The starting design was a 125-residue nanobody (VHH) directed against a bacterial integrase, or possibly one domain of it.

Target sequence: MTKAETERHLRGIYFEWIRENRDTSEKELSFHGYICHLPNFSAFRFGAARDYQQTAMWVREWNEQLGISS

Starting nanobody sequence: QVQLVESGGGLVQTGGSLRLSCAASGRTESVPMMGWFRQAPGKEREFVSSIAIPGDAEFYANSVKGRFTISRDNAKNTVYLQMNSLKAEDTAVYYCAAVEFKPKGRRPPRVKVYWGQGTQVTVSS

Predicted structure:
């Protein structure tokens, strides 16, 4: 996958995941823990950033879109 | 519940080494990931390293890759962080974290994060 494809794919997963995890503490850590166990994790691409750091940046952006405090 | 106890912190000179341990107890059968975070004074807690359970896939912050190694004891619920070539910027309180998955059928699992109390690492020149 490309980075753009990865971002779009993970956004869809996050929006589904957050329905069950809206009150989960440390959503950045928690979501990274979840995605690294997905069967297709090895296909994900995070660009120049490290996978945790890029994931955390995306989660912060998506939380703003959803009106969720992190 | 999952309880985490860190050990192995201390004072070391630059270029030195330390090995941190994190022992997990309680309901650990649903803990698919453990890891290390650190917090220096006046900074936010930052990711250091994590290890997936099972499979032992390792993840590292760029600042520690090549110097730190995470490992797990298969017979124990214990995770280690071997820290080599330590630098002043590695000075922080190091926290162990565990991510517990609570299955919910076909829905994504609920996750819960547990933290240890932290162990101080101080690197002096």
């Amino acid at each position: 996958m490309t980075k753009a494809e990865t971002e779009r794919h993970l956004r869809g997963i996050y929006f589904e995941w957050i329905r069950e995890n809206r009150d989960t503490s440390e959503k950045e850590l928690s979501f990274h823990g979840y995605i690294c166990h997905l069967p297709n994790f090895s296909a994900f691409r995070f660009g120049a950033a490290r996978d945790y750091q890029q994931t955390a940046m995306w989660v912060r952006e998506w939380n703003e879109q959803l009106g969720i405090s992190s | 519940q999952v309880q985490l106890v860190e050990s192995g912190g201390g004072l070391v000179q630059t270029g030195g080494s330390l090995r941190l341990s994190c022992a997990a107890s309680g309901r650990t059968e649903s803990v698919p990931m453990m890891g290390w975070f650190r917090q220096a004074p006046g900074k936010e807690r930052e990711f250091v390293s994590s290890i997936a359970i099972p499979g032992d896939a390792e993840f590292y912050a760029n600042s520690v890759k090549g110097r730190f190694t995470i490992s797990r004891d298969n017979a124990k619920n214990t995770v280690y962080l071997q820290m080599n070539s330590l630098k002043a910027e590695d000075t922080a309180v190091y926290y162990c974290a565990a991510v517990e998955f609570k299955p919910k059928g076909r829905r994504p699992p609920r996750v819960k994060v547990y933290w240890g109390q932290g162990t101080q690492v101080t690197v002096s020149s």

All structures and binding effects described here were predicted by a model, and experiments might show something different. Residues are numbered sequentially along each chain, without an antibody numbering scheme.

The nanobody lay along the target helix bearing L29 to H37. Its CDR1 met target G33, C36 and H37, and its CDR2 reached C36 and F41. The long CDR3 extended from this helix to target E16, W17, E20 and N21, while framework residues covered target E26, L29, R50 and Y52. Each design was made from, and compared with, the best sequence up to that point, called the parent sequence.

## Design 1: I53V and F101T

Binder I53 in CDR2 had grazed target H37, and F101 in CDR3 had rested against target G33, Y34 and H37. With I53V and F101T together, predicted binding was weaker, and neither edit was kept. No reliable pose emerged, so the contacts could not explain the loss or assign it to either edit.

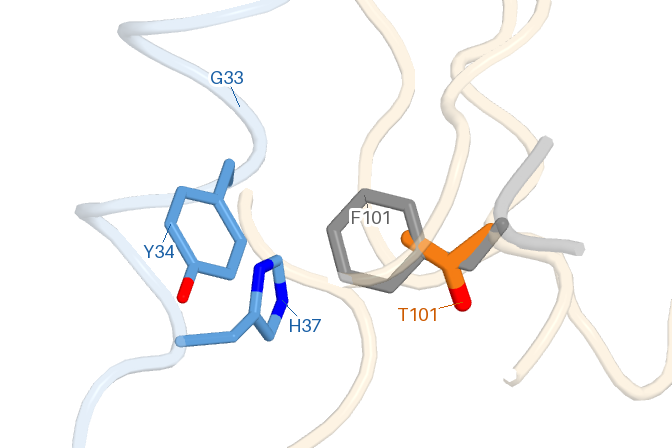
Binder edit F101T beside target G33, Y34 and H37, with the old side chain in gray, the new one in orange and target residues in blue. The close-ups each come from a single predicted structure, whose polar contacts are dashed; only those that persist from model to model count as bonds in the text.

## Design 2: R107K and V113R

In CDR3, R107K altered a residue that formed a salt bridge with target E20, and V113R replaced a valine lying against target L29. Computed binding went down sharply, and the parent sequence stood. The nanobody could not be placed with confidence. A long, charged side chain beside a leucine seemed the likelier cause, since lysine preserved the charge at 107, but this design did not separate the two.

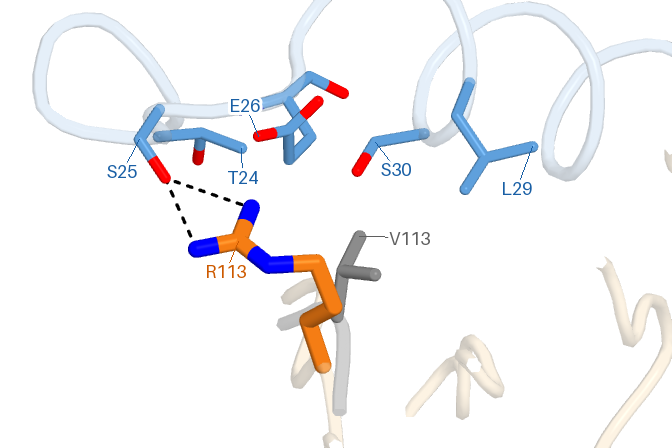
Binder edit V113R with target T24, S25, E26, L29 and S30.

## Design 3: S30N and P32V

Both edits fell in CDR1, where binder S30 had no stable target contact and P32 met target H37 through packing and a backbone hydrogen bond. The pair came out ahead in the prediction and was carried forward. V32 made the same contacts as proline, and N30 remained unengaged, so the contacts did not account for the gain.

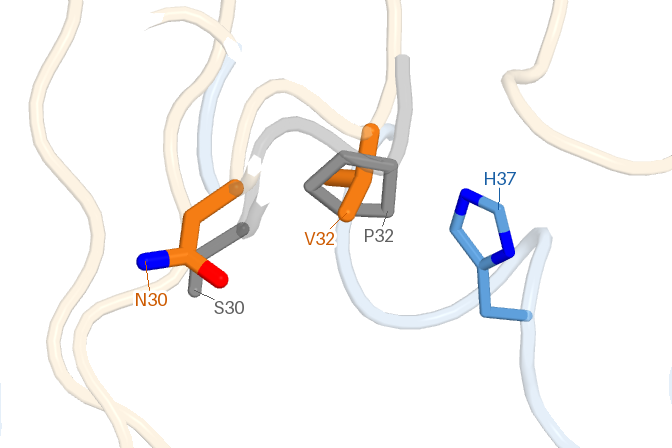
Binder edits P32V and S30N, shown with target H37.

## Design 4: F101E

F101E put a carboxylate in place of the ring that had covered target G33, Y34 and H37. Predicted affinity was higher, and the edit joined the parent sequence. E101 touched only Y34. Elsewhere, binder I53 gained a backbone hydrogen bond to target H37 and V99 gained contact with target S30, although W115 lost target L29. Removing the ring may have let the neighbouring loops settle against the helix.

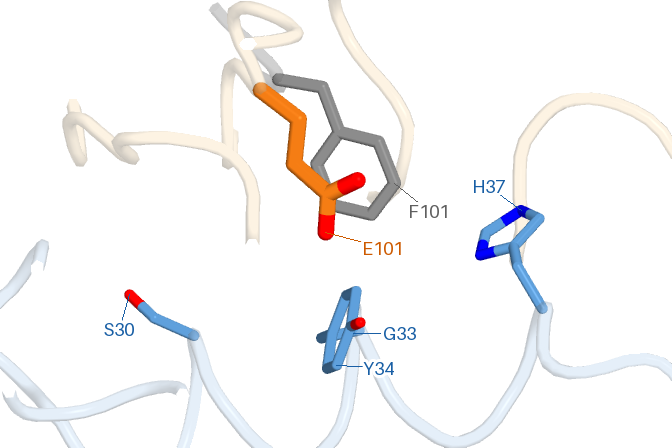
Binder edit F101E with target S30, G33, Y34 and H37.

## Design 5: P108T and R110H

P108T changed a CDR3 proline seated on target E16 and W17, and R110H changed an arginine that only brushed target E20 and N21. The design came out behind in the prediction and was dropped. T108 retained W17 but lost E16, H110 formed a hydrogen bond to the E20 backbone, and binder R107 no longer packed against E20. Losing the proline's rigidity and packing may have outweighed the new bond, though neither edit was tested alone.

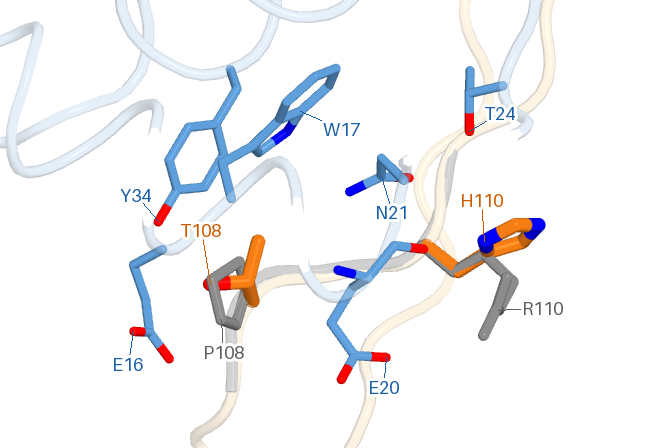
Binder edits P108T and R110H with target E16, W17, E20, N21, T24 and Y34.

## Design 6: A57I

A57I enlarged a CDR2 residue that had made no lasting contact with the target. Predicted affinity was essentially unchanged, and alanine was retained. The isoleucine just reached target C36, while binder R107 lost its packing against target E20. The added hydrophobic surface probably lay too far toward the rim to be usefully buried.

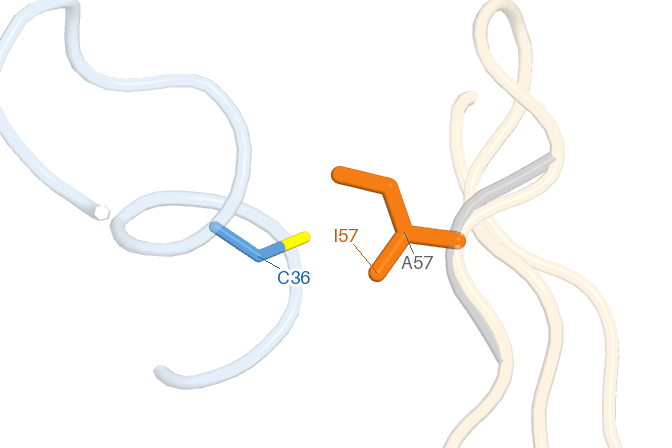
Binder edit A57I with target C36.

## Design 7: V99A

Binder V99 in CDR3 had sat against target L29 and S30. When V99A shortened it, computed binding went down steeply, and the edit was rejected. Alanine made no consistent target contact, and binder R107 again lost its packing against target E20. That second loss had been tolerated in design 6, which pointed to the missing valine methyl groups, and the gap they presumably left, as the cause.

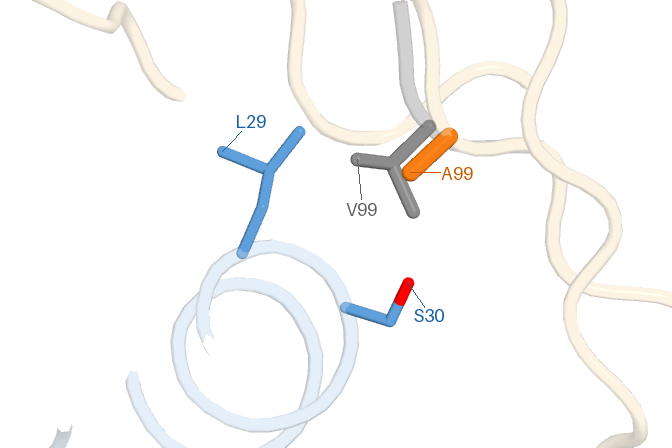
Binder edit V99A with target L29 and S30.

## Design 8: V32Y and F59Y

Tyrosine replaced both binder V32, which contacted target H37, and binder F59, which lay among target H32, C36, F41 and D51. Predicted affinity was lower, so the parent sequence was kept. Y32 touched G33 and H37 and bonded to the backbone of target S30, but lost the backbone hydrogen bond to H37. Y59 gave up C36 and F41, perhaps because a hydroxyl suited that nonpolar patch poorly. In CDR3, R110 took over packing against target E20 from R107, whose salt bridge disappeared, and V111 lost target W17. Either tyrosine could have shifted the fit.

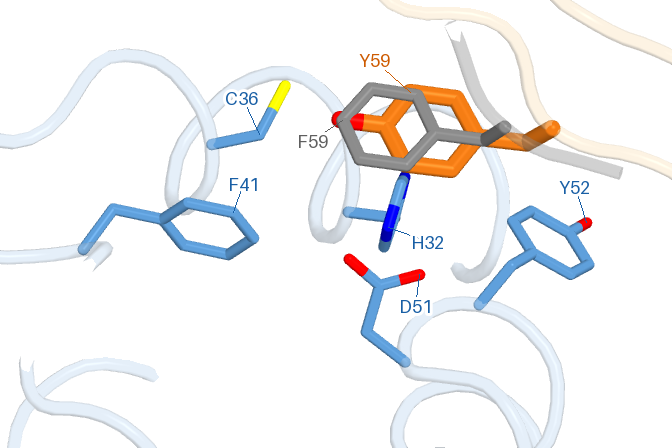
Binder edit F59Y with target H32, C36, F41, D51 and Y52.

## Design 9: R107G

R107G removed a CDR3 side chain that had packed against target E20 and formed a salt bridge with it. Computed binding stayed about level, and the edit was not adopted. Glycine made no persistent target contact. The salt bridge therefore appeared to contribute little, as is common for ion pairs exposed to water.

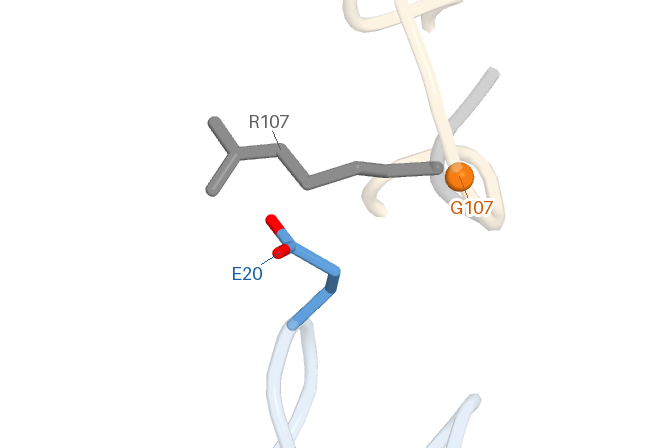
Binder edit R107G with target E20.

## Design 10: V111A

V111A trimmed a CDR3 valine that touched target W17, T24 and S30 and made a backbone hydrogen bond to target N21. Predicted binding was stronger, and this design became the parent sequence. A111 lost the packing but made backbone hydrogen bonds to both N21 and T24, while binder K104 lost its salt bridge with target E20. A smaller side chain may have allowed the loop backbone to approach more comfortably.

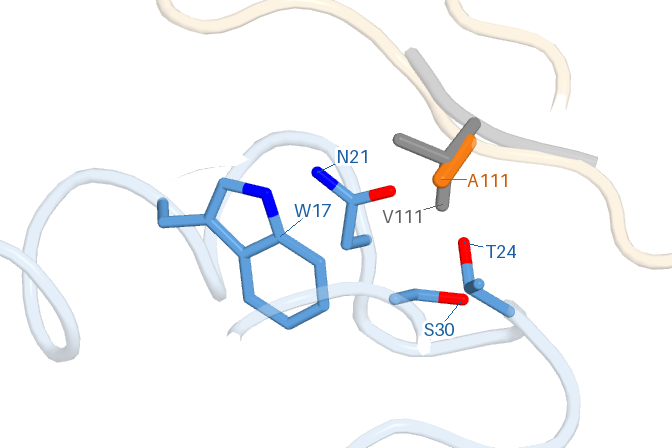
Binder edit V111A with target W17, N21, T24 and S30.

## Design 11: V99T and R107Q

V99T placed a hydroxyl on the side chain facing target L29 and S30, and R107Q neutralized the arginine paired with target E20. The result came out far behind in the prediction and was discarded. There was no dependable pose to inspect. Because even glycine had been tolerated at 107, V99T was the more probable cause: threonine has nearly the shape of valine, but its hydroxyl is costly to bury without a partner.

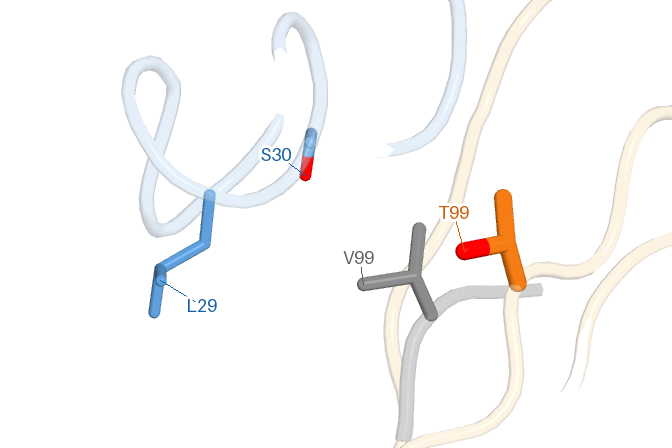
Binder edit V99T with target L29 and S30.

## Design 12: I53Q and R110T

Binder I53 had made a backbone hydrogen bond to target H37, and binder R110 had bonded to the backbone of target E20. I53Q with R110T left predicted affinity much as it was, and the parent sequence was retained. Both bonds survived. Binder K104 regained its salt bridge with E20, whereas N62 lost a hydrogen bond to target Q53 and E101 lost contact with target Y34. Bonds involving backbone atoms may have made both positions tolerant, or opposing effects may have cancelled.

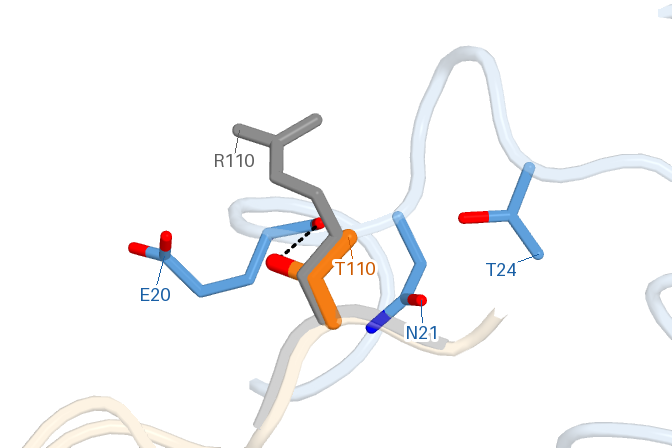
Binder edit R110T with target E20, N21 and T24.

## Design 13: V113R

V113R was made alone, at a valine that now rested against target E26. Predicted binding was much weaker, and valine stayed. As in design 2, no trustworthy pose was obtained, and here the single edit was sufficient. Despite the nearby acidic side chain, the site seemed to need compact nonpolar packing and probably lacked room for arginine.

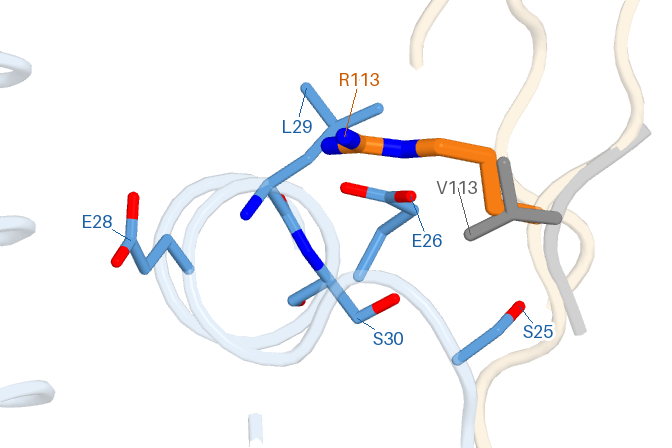
Binder edit V113R laid onto the parent sequence's pose, with target S25, E26, E28, L29 and S30.

## Design 14: M33L and A52P

M33L changed a CDR1 residue lying over target G33, and A52P changed a CDR2 residue in marginal contact with target C36 and H37. Computed binding went up, and both edits were carried forward. L33 reached target L29 as well as G33, and P52 packed against C36, although binder N62 lost a hydrogen bond to target Q53. Fuller nonpolar coverage of the helix by less flexible residues was a plausible reason, but the share of each edit was unknown.

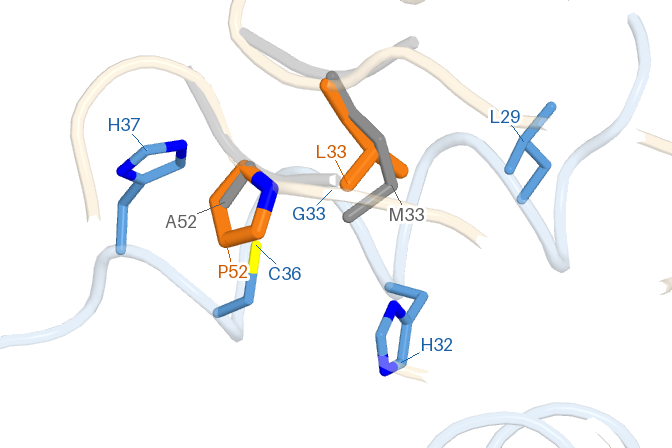
Binder edits M33L and A52P with target L29, H32, G33, C36 and H37.

## Design 15: P54N

P54N replaced a CDR2 proline that only skimmed target H37. Predicted affinity was lower, and the edit was set aside. Asparagine found no stable contact, and binder N62 lost its packing against target R50. Since the direct contact had been so slight, the proline may have mattered mainly by holding the loop in shape.

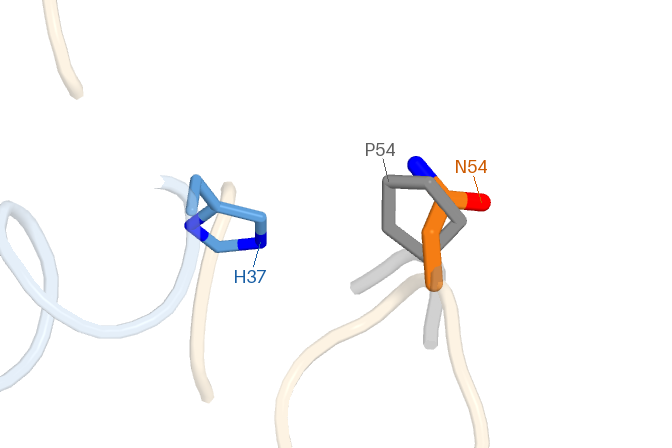
Binder edit P54N with target H37.

## Design 16: V32N

V32N introduced an amide at the CDR1 position that packed against target H37 and made a backbone hydrogen bond to it. Computed binding went down by a large margin, and the parent sequence stood. N32 preserved both contacts, while binder R110 gained a salt bridge with target D23 and N62 lost its backbone hydrogen bond to target Q53. These changes did not readily explain so large a loss, which may have reflected the cost of partly burying a polar group.

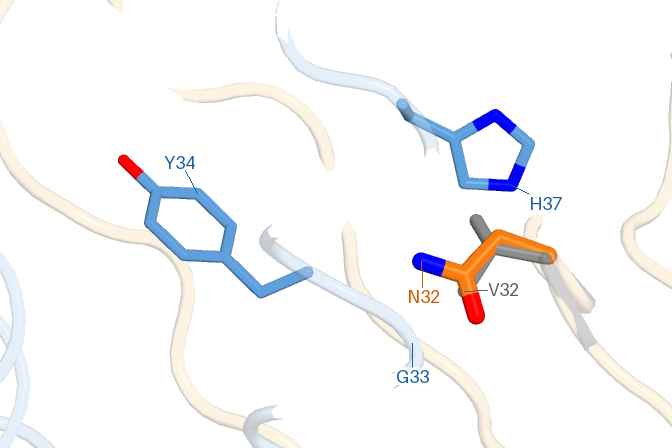
Binder edit V32N with target G33, Y34 and H37.

## The final design and the target's preferences

Design 14 was the best overall, carrying S30N, P32V, M33L, A52P, F101E and V111A. Its predicted binding was far stronger than that of the starting design, and its interface was modelled with confidence.

Final nanobody sequence: QVQLVESGGGLVQTGGSLRLSCAASGRTENVVLMGWFRQAPGKEREFVSSIPIPGDAEFYANSVKGRFTISRDNAKNTVYLQMNSLKAEDTAVYYCAAVEEKPKGRRPPRAKVYWGQGTQVTVSS

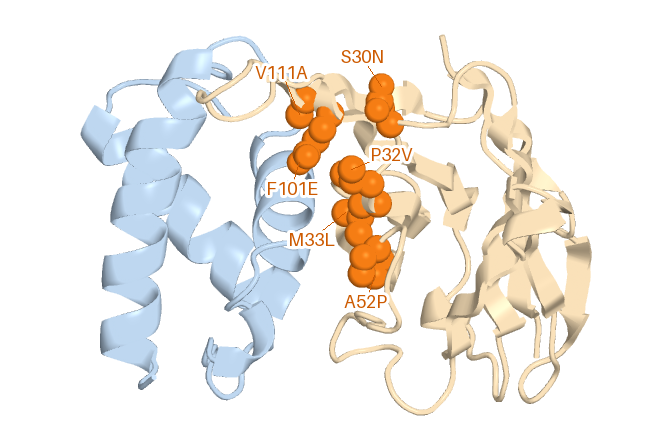
The whole final complex, with the target in pale blue, the binder in pale orange and the side chains that differ from the start as orange spheres.

The predictions favored compact nonpolar side chains along the target surface from E26 to H37: binder V32 on H37, V99 on L29 and S30, V113 on E26 and L29, and, as a pair, L33 on L29 and G33 with P52 on C36. Binder F59 extended this patch to target F41, and framework F37 and F47, which were never varied, covered target Y52. In CDR3, glutamate was preferred to phenylalanine at 101 and alanine to valine at 111. Backbone hydrogen bonds tied P109 and A111 to target N21, and P108 lay against target E16 and W17.

The predictions disfavored shrinking binder V99, placing arginine at 113, or placing asparagine at 32 or 54. Paired edits also cast doubt on threonine at 99, 101 and 108 and on tyrosine at 32 and 59. Removing the R107 salt bridge or adding bulk at 57 made little difference. Overall, modelled binding depended more on a close nonpolar fit to the helix than on charge pairing with target E20.